Side-chain replacements in a minibinder against an archaeal OB domain protein

The target was an archaeal protein containing an OB domain, a fold built around a small barrel of β-strands. The binding site lay mostly on those strands, where exposed hydrophobic side chains were interspersed with charged ones, and it extended onto neighboring loops.

Target sequence: MANKRARRRGILKSSVQRLQVKDLKPNRPINRLDLIVLRVYPRRLIYSETYTGPVAAACGRDETGLVGIILWNEQIDLIRIGDIIRFESGWCQMRDGELVVSTGLHGKLRIIDR

Starting binder, 71 residues: QPPAFFFSDKEFIAFFSSKEELKELEKLLGLVKRRAKRGSADPKIIQRLIKALEELLQYWKEEYEKKKKKN

The binder met this surface with a phenylalanine-rich N-terminal loop and two helices. The loop lay across target residues including Y41, A57 and R95. Helix 1 faced target I36, L38, I81 and G82, while helix 2 faced R61, D62, E63 and I84.

All structures and binding outcomes described here came from a predictive model, and none was measured. Each mutant was made from, and compared with, the best design so far, called the template. The starting binder was the first template.

Mutant 1. After Q1N, A4N and R48K, the predicted affinity was about the same. In the binder's loop, Q1 and A4 had lacked steady contacts, and the new asparagines only brushed target L105 and R95, respectively. On helix 2, K48 rested against target E63 but, like the arginine before it, held a positive charge near target R18. That potential repulsion remained, and the replacements were not kept.

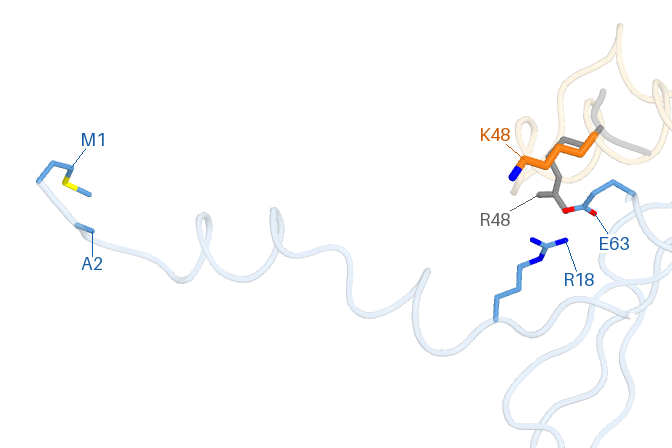
R48K near target R18 and E63, with the old side chain in gray, the new one in orange and target residues in blue. In every panel, a dashed line is a polar contact in that particular model; a bond that most other predictions lack is treated as absent in the text.

Mutant 2. Once I46W was made, the binder was predicted to grip more loosely than the template did. The binder's I46, on helix 2, had packed against target I84 and D113, whereas the mutant could not be placed reliably. The much larger indole ring was probably difficult to accommodate there.

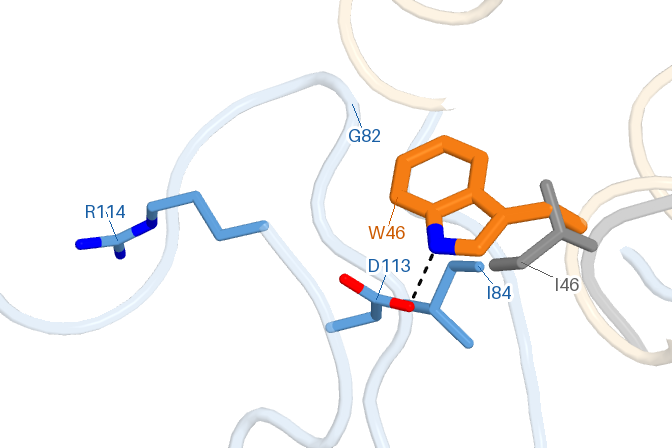
Binder replacement I46W beside target G82, I84, D113 and R114.

Mutant 3. With F16M in the loop, modelled binding stayed roughly level. F16 had lain against target L38, but methionine found no lasting partner, and binder F7 also lost its contact with target Y41. Neither contact appeared essential in this setting. The template was retained.

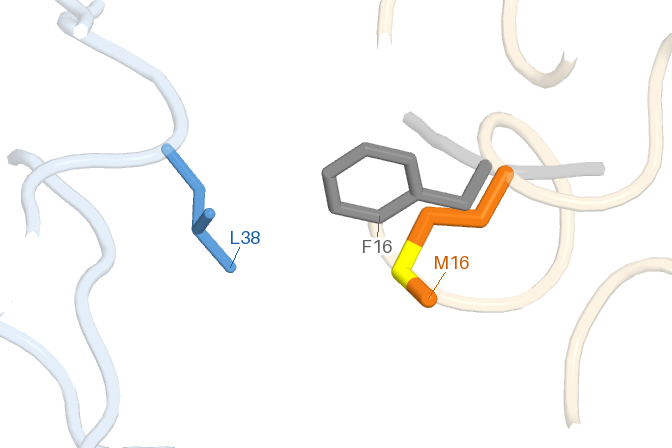
F16M next to target L38.

Mutant 4. For the R35E variant, the computed strength of binding shrank greatly. From helix 1, R35 had donated a hydrogen bond to the backbone of target G82, formed a salt bridge with D113 and leaned on R114. No dependable complex emerged with glutamate, which cannot donate that hydrogen bond and would be expected to repel D113.

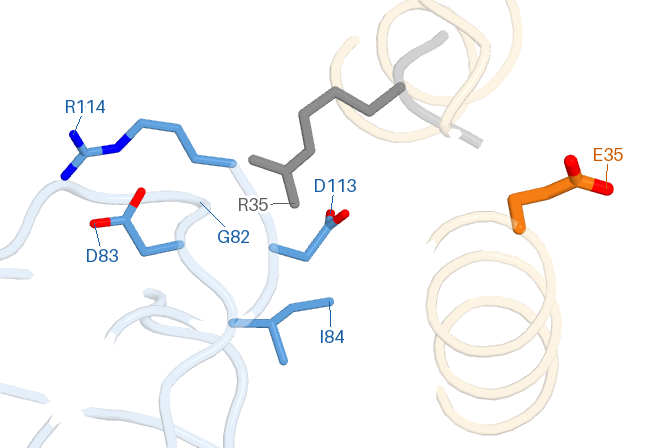
R35E laid onto the template's pose, near target G82, D113 and R114.

Mutant 5. After L28K, the predicted affinity was far lower. L28, on helix 1, had sat against target L38, I81 and G82, and the mutant had no well-defined position on the target. Covering this nonpolar patch with lysine would probably strip water from a charged group without supplying a countercharge.

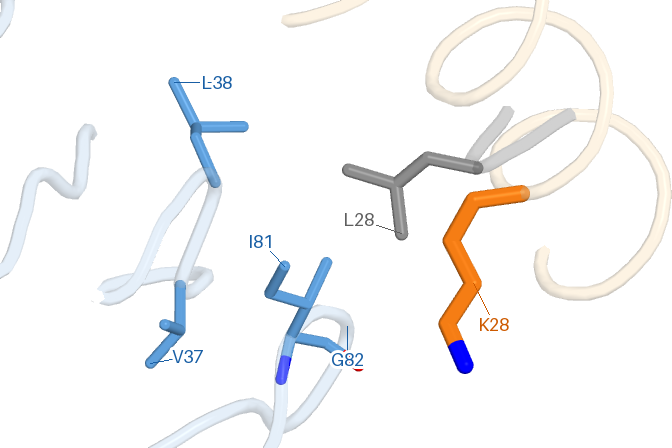
L28K superimposed on the template's pose, among target V37, L38, I81 and G82.

Mutant 6. Once L28T, R38N and A52V were made, the modelled grip was much looser. In the template, binder L28 had covered the hydrophobic patch, binder R38 had grazed target R114, and A52 on helix 2 had met target E63. The mutant's placement was uncertain. Threonine is shorter and more polar than leucine, and valine bulkier than alanine, but the loss could not be assigned to any one replacement.

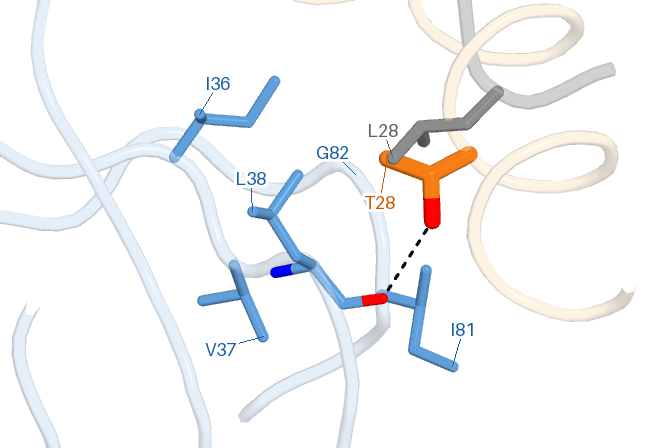
L28T with target I36, L38, I81 and G82.

Mutant 7. With L28H alone, predicted binding went down sharply. Leucine's contacts with target L38, I81 and G82 gave way to an unresolved interface. Histidine is mostly uncharged at neutral pH, so charge was unlikely to be the only difficulty at this position. A flat, polar ring also seemed a poor match for the aliphatic patch.

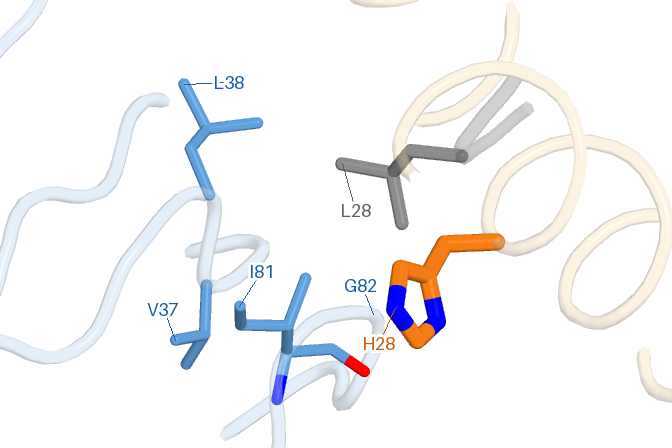
L28H facing target V37, L38, I81 and G82.

Mutant 8. For the L53Y variant, the expected strength of binding fell steeply. L53 had reached from helix 2 to target I36, an aliphatic pairing, and the mutant settled into no clear bound arrangement. Tyrosine's long, rigid ring and polar hydroxyl may have prevented the helix from seating against the strand.

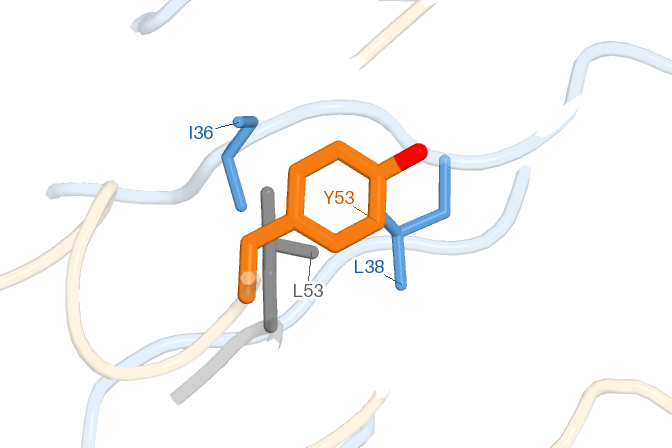
L53Y beside target I36 and L38.

Mutant 9. After P2Y, F6Q and L28Y, the computed affinity was far lower. The loop residues P2 and F6 had only skimmed target R95 and A57, respectively, while L28 had been firmly engaged with L38, I81 and G82. No new contacts could be trusted. The earlier results made L28Y the likeliest cause, although it was not tested alone.

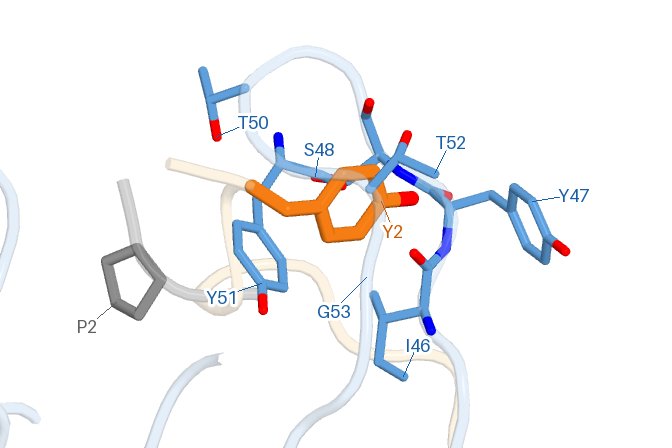
P2Y laid onto the template's pose, near target I46, Y47, S48 and Y51.

Mutant 10. Once A52V was made by itself, the binder was predicted to hold the target much more loosely. Alanine had packed against target E63, and with valine the binder had no convincing placement. Helix 2 probably approached too closely here to admit a branched side chain, and valine also favors helices less than alanine does. This replacement could therefore have accounted for the loss in mutant 6 without help from L28T.

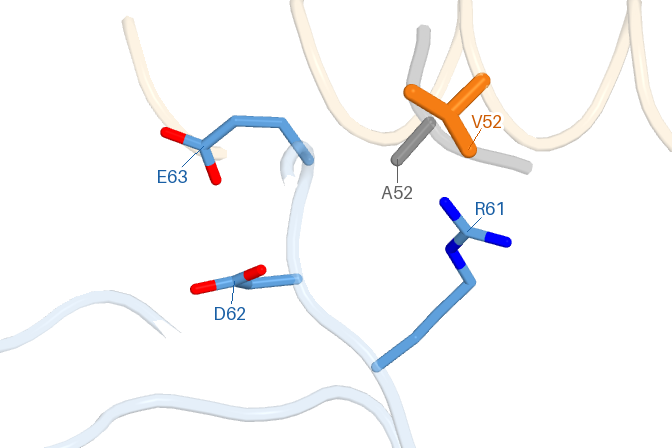
A52V opposite target R61, D62 and E63.

Mutant 11. With F15Y, R35Y and L49E together, modelled binding dropped greatly. Binder F15 had rested on target R39, R35 had bonded to G82 and D113, and L49 on helix 2 had packed against D62 and I84. The mutant complex was poorly defined. Tyrosine at 35 could not maintain the salt bridge, and glutamate at 49 would bring an acid beside target D62. Either might have been damaging, but their effects were not separated.

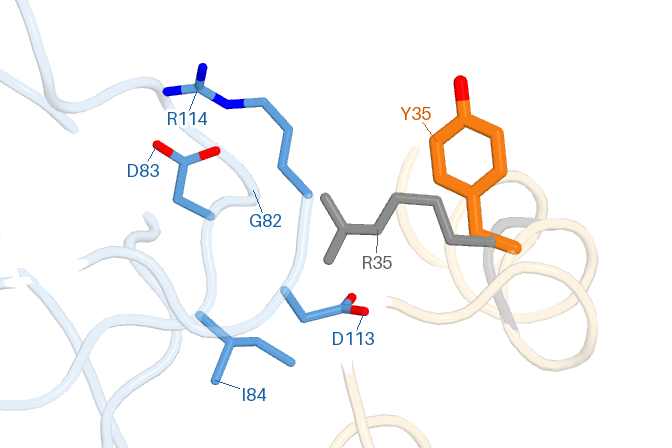
R35Y overlaid on the template's pose, with target G82, D113 and R114.

Mutant 12. For the variant carrying F7L, L28A and I46F, the predicted strength of binding shrank markedly. Binder F7 had contacted target Y41 and A57, L28 the patch around L38, and binder I46 the pair I84 and D113. The model could not position the mutant with confidence. All the new side chains were nonpolar, which suggested that size and shape mattered as well as hydrophobicity.

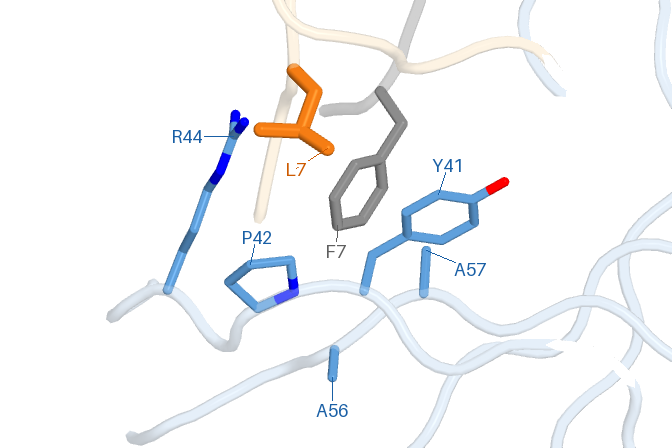
F7L laid onto the template's pose, near target Y41, R44 and A57.

Mutant 13. After F7L alone, the predicted affinity was lower. Leucine kept the loop's contact with target Y41 but lost the one with A57, perhaps because it lacked the reach of the phenyl ring. New packing of binder F15 on target Y41 and of binder L49 on target I36 did not compensate. The loss was smaller than in mutant 12, implying that L28A, I46F or both had added to it there.

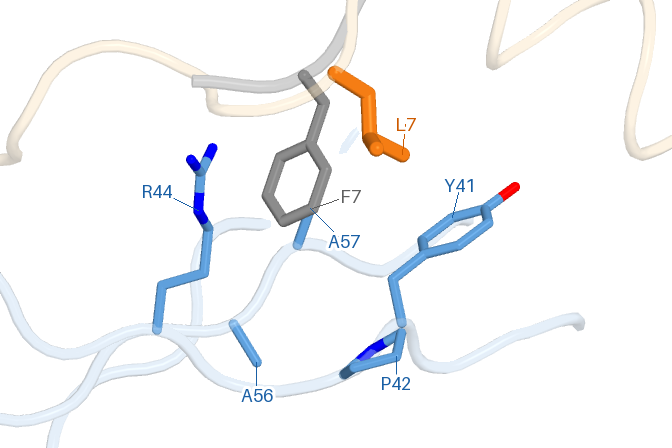
F7L with target Y41, P42, R44 and A57.

Mutant 14. Once L28R was made, the computed grip was far looser than the template's. No reliable interface replaced leucine's packing on target L38, I81 and G82. As with lysine, a long aliphatic stem apparently could not make up for a charged tip over this nonpolar surface.

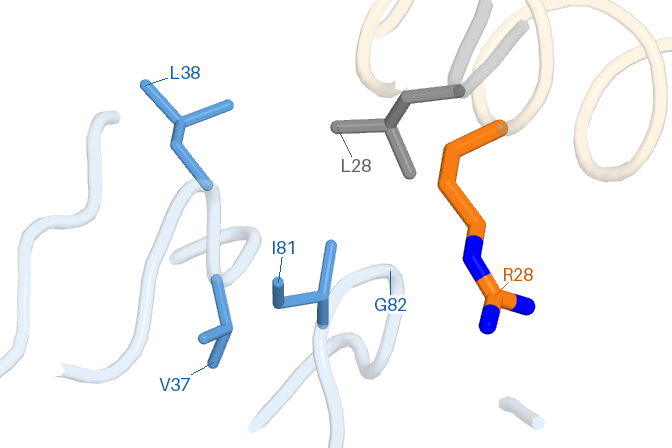
L28R superimposed on the template's pose, beside target L38, I81 and G82.

Mutant 15. With A4V, R38W and L56I, predicted binding went down a long way. Binder A4 had made no steady contact, binder R38 had just reached target R114, and L56 on helix 2 had packed against target R61. The mutant's bound position was uncertain, and these modest contacts did not explain so large a loss or identify its source.

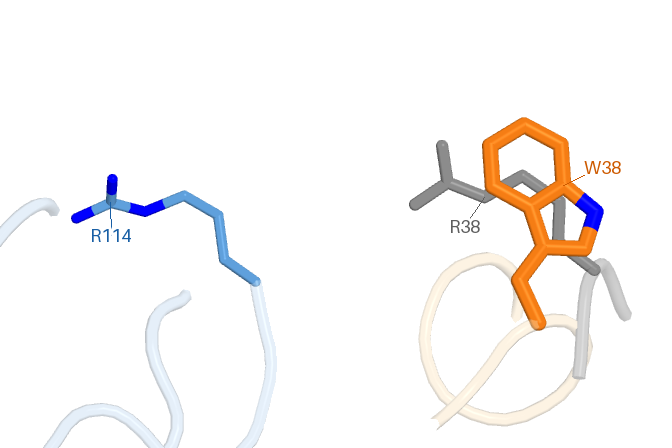
Binder replacement R38W near target R114.

Mutant 16. For the L56Q variant, the predicted strength of binding grew greatly. Leucine had simply lain against target R61, whereas glutamine kept that packing and added a hydrogen bond to the same residue. An amide oxygen can accept a hydrogen bond from arginine while the methylene groups behind it remain in contact, which probably made glutamine the better partner for this charged part of the site. The L56Q mutant became the template.

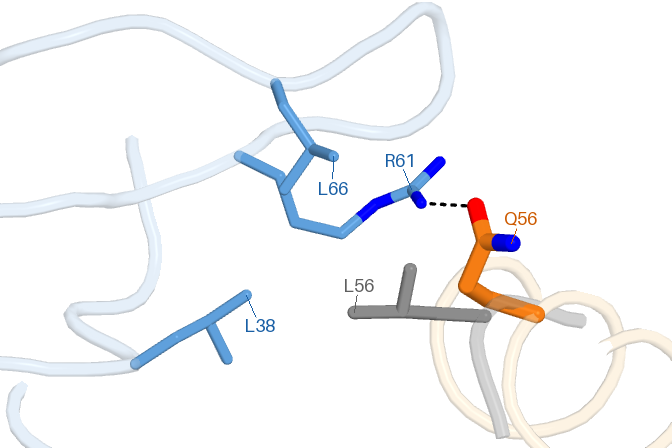
L56Q with target L38, R61 and L66.

Mutant 17. After P3F, F6D and D42Q were added to the new template, the predicted affinity was higher. In that template, binder P3 had no steady contact, while F6 lay on target A57, I70 and R95. In the mutant, F3 packed against target I70, W72 and Q93, a surface well suited to an aromatic ring, and D6 had no lasting partner. Between the helices, binder D42 had formed a salt bridge with target R86, and Q42 instead rested on I112 and D113. The binder also shifted on the target: its E11 gained contact with Y41, and its F12 left L66 and gained A57 and G68. Binder L28 lost its packing on target G82, and R35 its packing on D113, although that salt bridge was present in the mutant. The new aromatic contact was a plausible contributor, but no replacement was isolated. All three were carried forward.

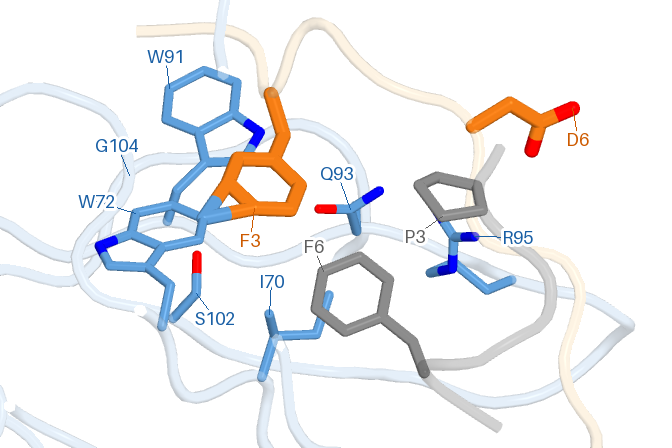
F6D and P3F, with the old binder laid onto the new pose, near target I70, W72, Q93 and R95.

Mutant 18. Once F5E, E11T and F12V were made, the binder was expected to grip about as tightly as the template did. In the loop, F5 had packed on target I46 and V55, whereas E5 met S48. E11 had packed on target Y41, whereas T11 only grazed Y41 and E98. V12 retained target A57 and G68, gave up I70, R95 and V100, and made a backbone hydrogen bond to E98. Binder P2 also gained contact with target W91. The loop seemed able to offset lost packing with new interactions, and the template was left unchanged.

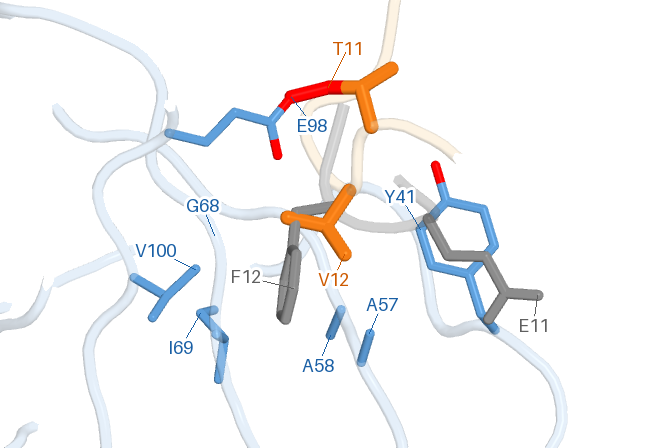
F12V and E11T with target Y41, A57, G68, E98 and V100.

The best design overall was mutant 17, which carried P3F, F6D, D42Q and L56Q. It was predicted to bind far more strongly than the starting binder, and its interface was modelled with confidence.

Final sequence: QPFAFDFSDKEFIAFFSSKEELKELEKLLGLVKRRAKRGSAQPKIIQRLIKALEEQLQYWKEEYEKKKKKN

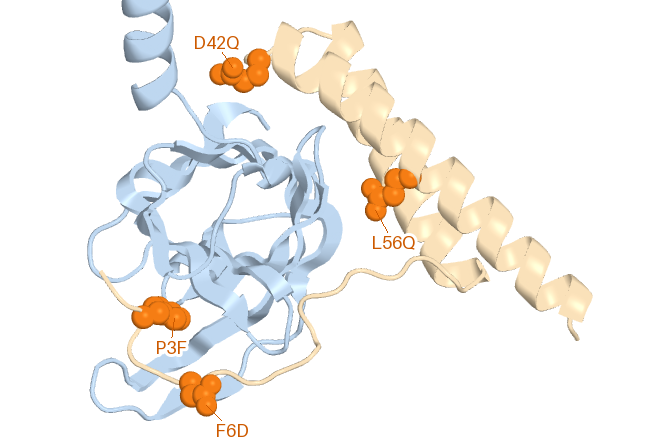
The whole final complex, with the target in pale blue, the binder in pale orange and side chains that differ from the start as orange spheres.

Taken together, the predictions favored closely fitting aliphatic side chains where the helices crossed the target's hydrophobic strands. Binder position 28 was best served by leucine against target L38 and I81, with lysine, arginine and histidine each strongly disfavored. Isoleucine was preferred to tryptophan at binder position 46, against target I84, and alanine to valine at 52, against E63. Leucine was preferred to tyrosine at 53, which met target I36 in the starting complex.

Around this core, the predictions favored matched polar partners: arginine at binder position 35 for the backbone of target G82 and the charge of D113, and glutamine at 56 for target R61. The N-terminal loop was more forgiving, tolerating methionine at 16 and a combined change at 5, 11 and 12. Even there, phenylalanine was preferred to leucine at binder position 7, and phenylalanine at 3, against target I70 and W72, belonged to a favorable combination. The changes to avoid, by these predictions, were polar or charged side chains at binder position 28, charge reversal at 35, and added bulk at 46, 52 or 53.